# Varying a nanobody against a DUF1877 family protein

The target, a DUF1877 family protein from Paenibacillaceae: MSSEMINSSYYVGFEGEPELTLIYENLNDRYELRLWNGYFETLLDCMFEQVTDQSGILYEYSIYEGWYEESPWEIKNIKEAIQLFKSFDATKLTEDRVKVSKNIIATLPALASDIVTFLEQAITNGNRVFIVYE

The starting nanobody: EVQLLESGGGEVQPGGSLRLSCAASGFTFSRHPMSWYRQAPGKQREWVSVIYTGGNTEYAESVKGRFTISRDNAKNTLYLQMSSLRAEDTAVYYCAKSRGFSLLVSGIYWGQGTLVTVKP

The site combines the target's acidic E17, E41 and D45, a hydrophobic patch around W36 and I104, and a stretch carrying basic R97 and K99. The nanobody's CDR2 loop meets target E17, while CDR3 covers much of the rest. Residues are numbered sequentially along each chain, without an antibody scheme. Every structure here, and every gain, loss or tie, is computed rather than measured.

Each candidate is built from and compared with the working design, the best so far.

Candidate 1. With T53->S in CDR2 and V105->I in CDR3, the modelled interaction gets weaker. T53 hydrogen-bonds to target E17, while V105 pairs its backbone with target R97 and rests against K99. The variant has no reliable pose, so contacts cannot explain why this conservative pair costs anything.

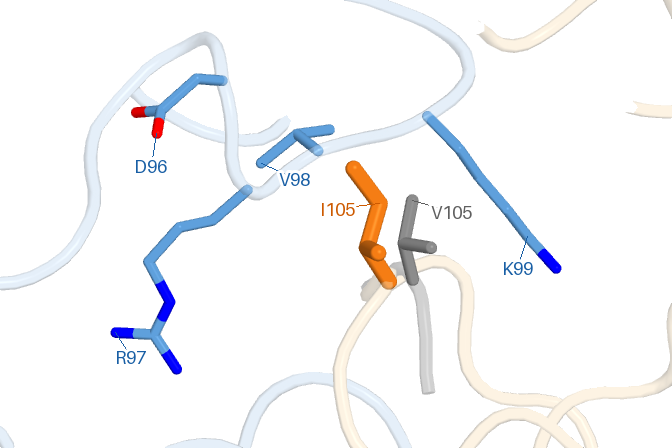
V105->I beside target R97, V98 and K99, with the old side chain gray, the new one orange and target residues blue. Throughout, dashed lines are the polar contacts of just the one model drawn; the text goes by what most predictions agree on, which may be fewer bonds.

Candidate 2. L103->D in CDR3 makes the nanobody less likely to bind, by the model. The leucine nestles among target W36, Y39, T42, V100 and I104. The new arrangement is uncertain, but burying a charge in such nonpolar surroundings is probably costly.

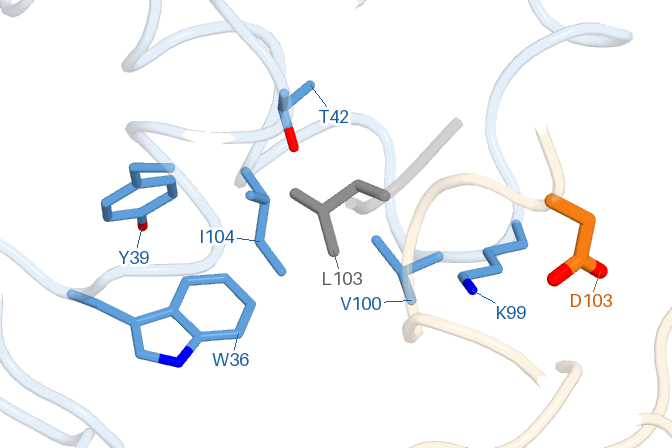
L103->D overlaid on the earlier pose, among target W36, T42, V100 and I104.

Candidate 3. L103->T weakens the modelled interaction. No dependable pose emerges, though threonine's hydroxyl suggests that even uncharged polarity may suit this patch poorly.

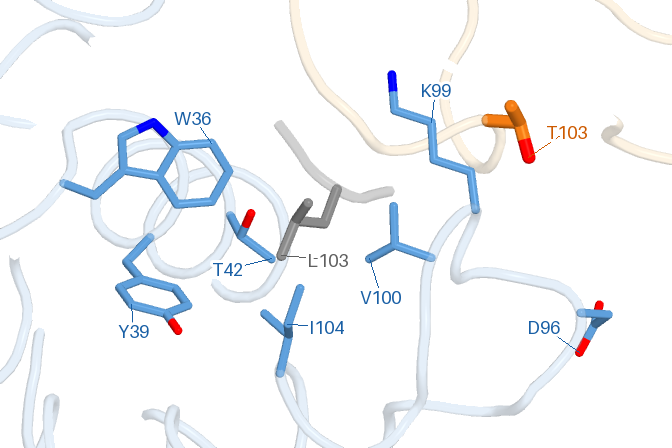
L103->T overlaid on the earlier pose, near target W36, T42 and I104.

Candidate 4. Combining T53->Y with S106->Y in CDR3 lowers the modelled likelihood of binding. S106 has no steady target contact, whereas T53 sits at target E17, where a large ring might crowd the loop. The variant cannot be placed confidently, and neither substitution can be singled out.

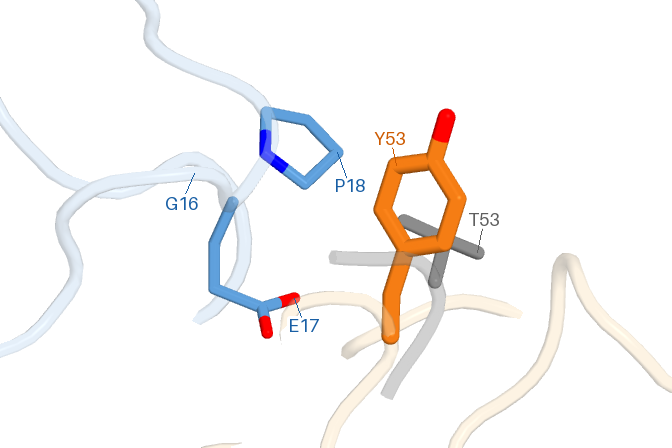
T53->Y beside target G16, E17 and P18.

Candidate 5. S106->F leaves the modelled interaction about the same. The ring reaches target D45, and binder F101 gains contact with target W36. A nonpolar ring may have little to offer a carboxylate. The starting sequence remains the working design.

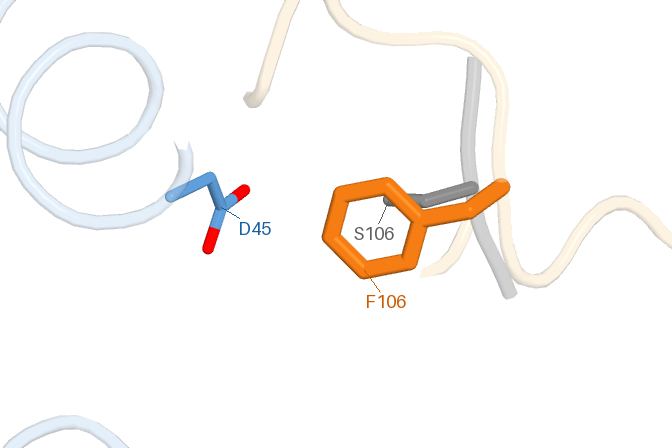
S106->F beside target D45.

Candidate 6. With G55->L in CDR2 and S102->R in CDR3, binding is less likely, by the model. The G55 backbone hydrogen-bonds to target E17, and S102 bonds to target E41, D45 and K99. Either larger side chain could disrupt these close approaches, but there is no trustworthy pose to check.

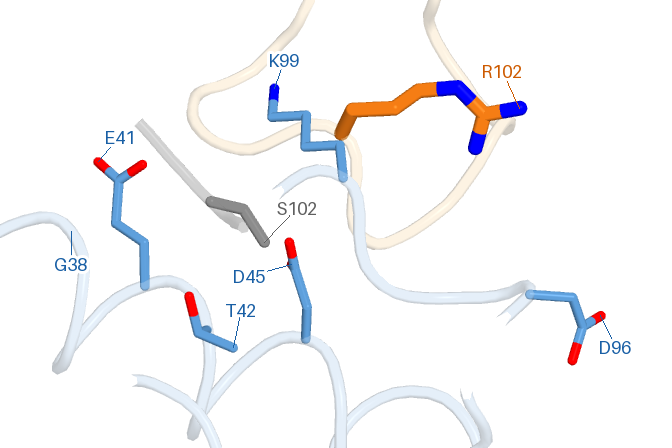
S102->R overlaid on the earlier pose, near target E41, D45 and K99.

Candidate 7. N56->G in CDR2, together with L103->V, gives a weaker modelled interaction. N56 only grazes the target loop around E15, while L103 fills the hydrophobic patch. Both side chains shrink, but with the new pose unresolved, the cause stays open.

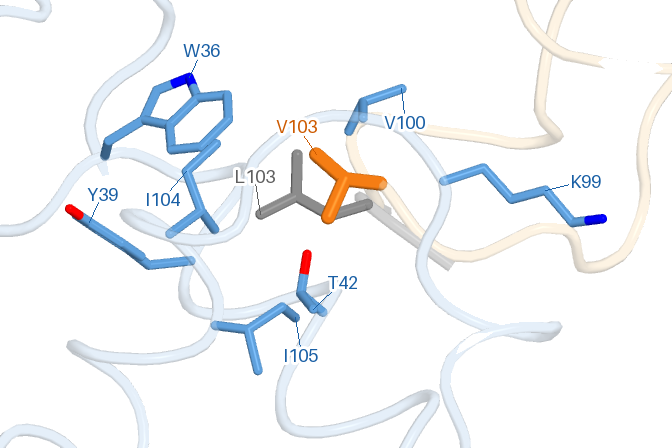
L103->V among target W36, T42, V100 and I104.

Candidate 8. After V50->I in CDR2 and L104->D in CDR3, the modelled interaction gets far weaker. V50 just brushes target V100, whereas L104 lies against target T42, D45 and C46. Repulsion between the new aspartate and target D45 is plausible, although the pose is uncertain and the substitutions are not tested separately.

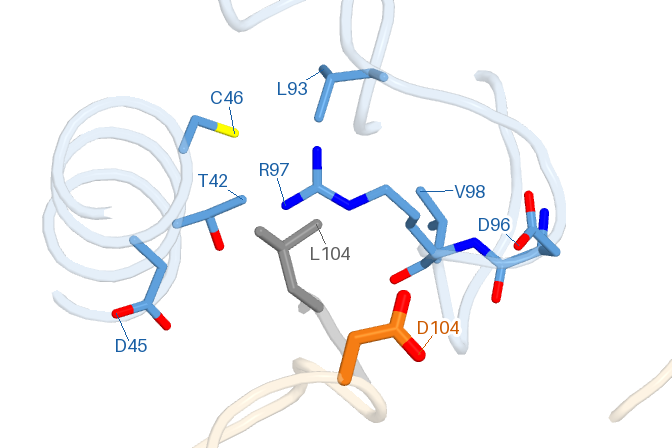
L104->D overlaid on the earlier pose, beside target T42, D45 and C46.

Candidate 9. F101->Q in CDR3 strengthens the modelled interaction. Glutamine keeps the contact with target P18 and the backbone hydrogen bond to E41, and adds a hydrogen bond to target Y133. Its amide probably suits this partly polar spot better than a ring. Elsewhere, binder Y52 and V105 pick up target F14 and V98 respectively, while binder L103 loses target Y39. This becomes the working design.

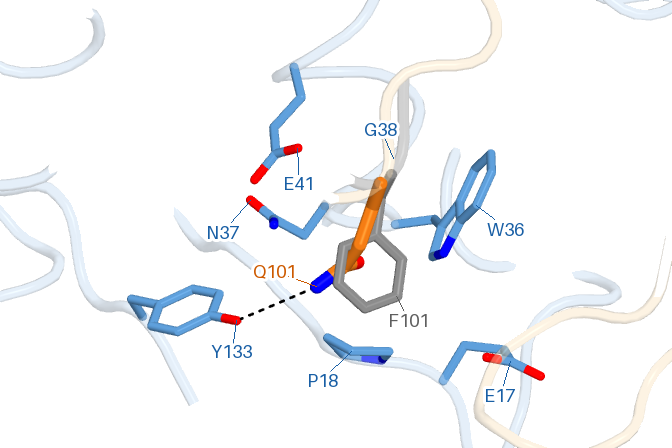
F101->Q among target P18, N37, E41 and Y133.

Candidate 10. With G107->T and I108->N in CDR3, the nanobody is more likely to bind, by the model. Threonine touches target D45, where glycine had no steady partner, and asparagine turns packing against target K99 into a hydrogen bond. Binder Y37 also reaches that lysine, and binder L104 trades target T42 for R97. Polar groups may better match these charged neighbours, though the credit belongs to the pair. Both are carried forward.

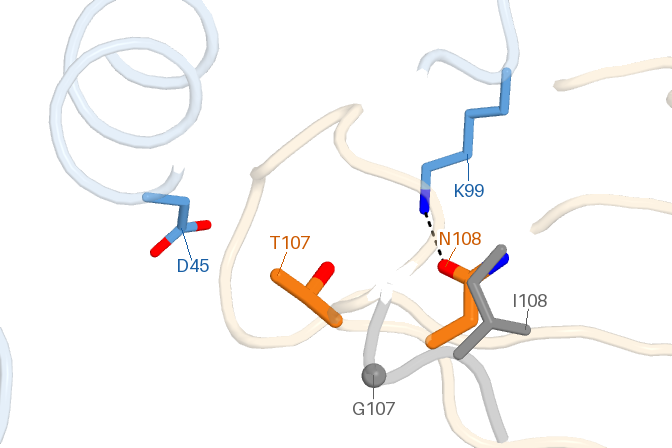
G107->T and I108->N with target D45 and K99.

Candidate 11. S102->Y makes the modelled interaction much weaker. Serine fits closely against the target helix, hydrogen-bonding to E41 and D45. The variant has no credible pose, but tyrosine is probably too bulky for that space.

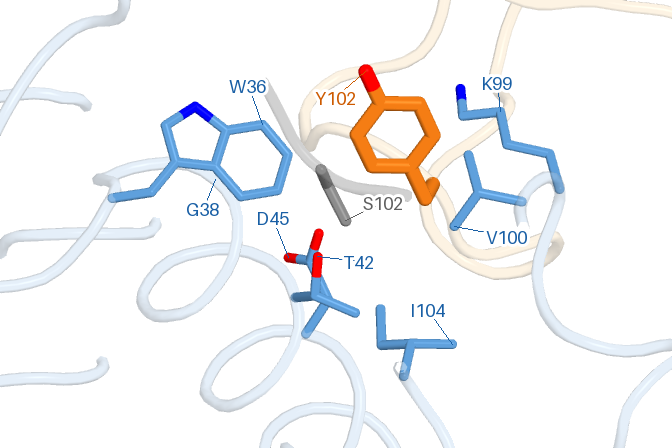
S102->Y overlaid on the earlier pose, near target G38, T42, D45 and K99.

Candidate 12. Pairing P33->I in CDR1 with L103->V produces a stronger modelled interaction. Isoleucine meets target W36, where proline made no steady contact. Valine keeps target I104 and the backbone bond to T42, but gives up the target's W36, K99 and V100. Binder E58 gains target K102, while binder T53 loses its side-chain bond to target E17. I33 may cover what the shorter valine vacates, which could explain the contrast with candidate 7, although the background also differs. Both substitutions join the working design.

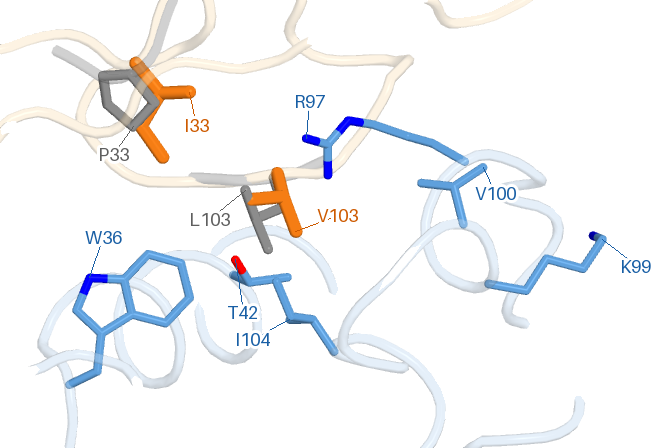
P33->I and L103->V with target W36, T42 and I104.

Candidate 13. V103->N with T107->S leaves the nanobody less likely to bind, by the model. Asparagine retains the backbone bond to target T42 and contact with I104 but stops packing against T42, and serine scarcely reaches target D45. Hydrogen bonds elsewhere are both gained and lost. An amide in the hydrophobic patch, the missing threonine methyl, or both may be responsible.

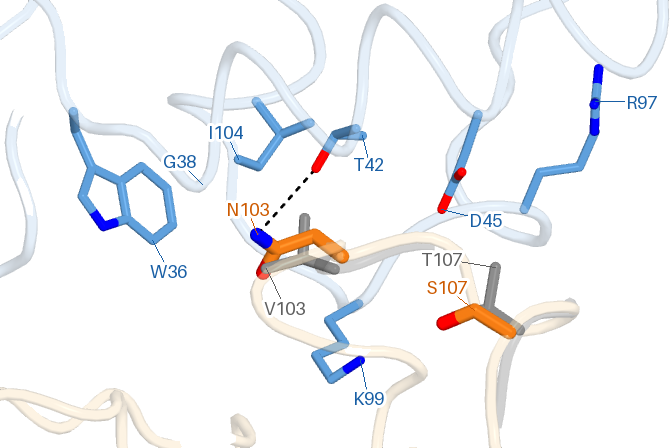
V103->N and T107->S with target T42, D45 and I104.

Candidate 14. With N56->G and V105->I, the modelled interaction is essentially unchanged. Glycine keeps a backbone bond to target E17 but loses asparagine's side-chain bonds to target E15 and E17. Isoleucine extends valine's contact with target R97 to V98 and K99 and adds a backbone bond. Gains and losses may cancel, and neither substitution is kept.

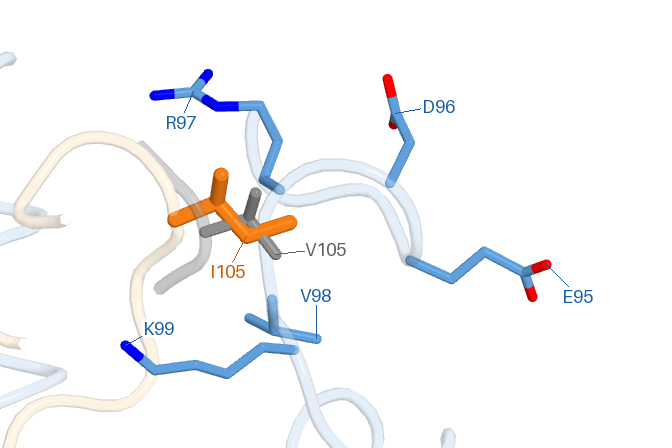
V105->I beside target R97, V98 and K99.

Candidate 15. S35->D in CDR1 is about as likely to bind as the working design, by the model. Serine has no steady partner, whereas aspartate forms a salt bridge with target K99. The cost of stripping water from the charges, or binder E58's lost contact with target K102, may offset it. The working design stands.

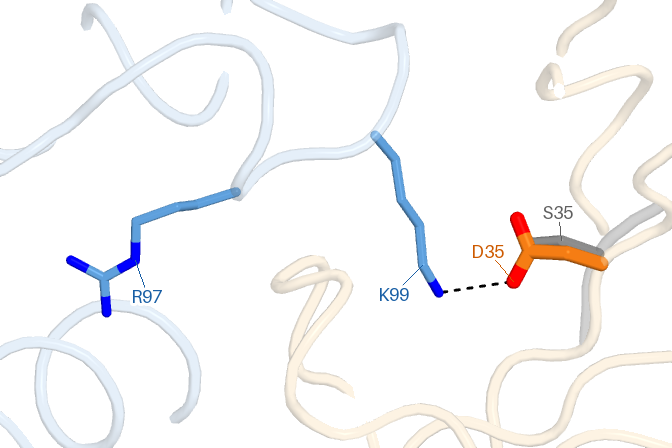
S35->D with target R97 and K99.

The best design overall is candidate 12, carrying P33->I, F101->Q, L103->V, G107->T and I108->N. Its interface is confidently predicted, and its modelled interaction is far stronger than the starting nanobody's.

Its sequence: EVQLLESGGGEVQPGGSLRLSCAASGFTFSRHIMSWYRQAPGKQREWVSVIYTGGNTEYAESVKGRFTISRDNAKNTLYLQMSSLRAEDTAVYYCAKSRGQSVLVSTNYWGQGTLVTVKP

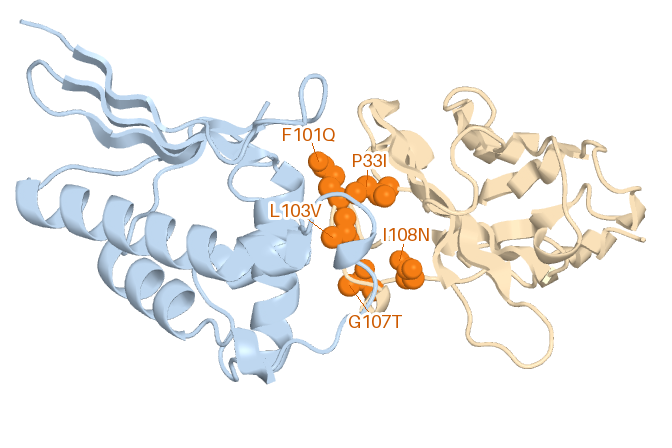
The final complex, with the target pale blue, the nanobody pale orange and side chains that differ from the start as orange spheres.

For this target, the predictions favor a CDR2 whose backbone at positions 53 to 56 cradles target E17, with binder Y52 and I33 covering target W36. In CDR3, they favor R99 paired with target D45, a glutamine at 101 that reaches target Y133, and a small serine at 102. Binder positions 103 and 104 do best with aliphatic side chains, with valine at 103 favored alongside I33. Polar T107 and N108 are preferred as a pair.

The predictions argue against bulk at binder position 102, polarity or charge at 103, and probably an acid at 104. An extra contact, such as a ring at 106 or a salt bridge from 35, does not by itself make the modelled interaction stronger.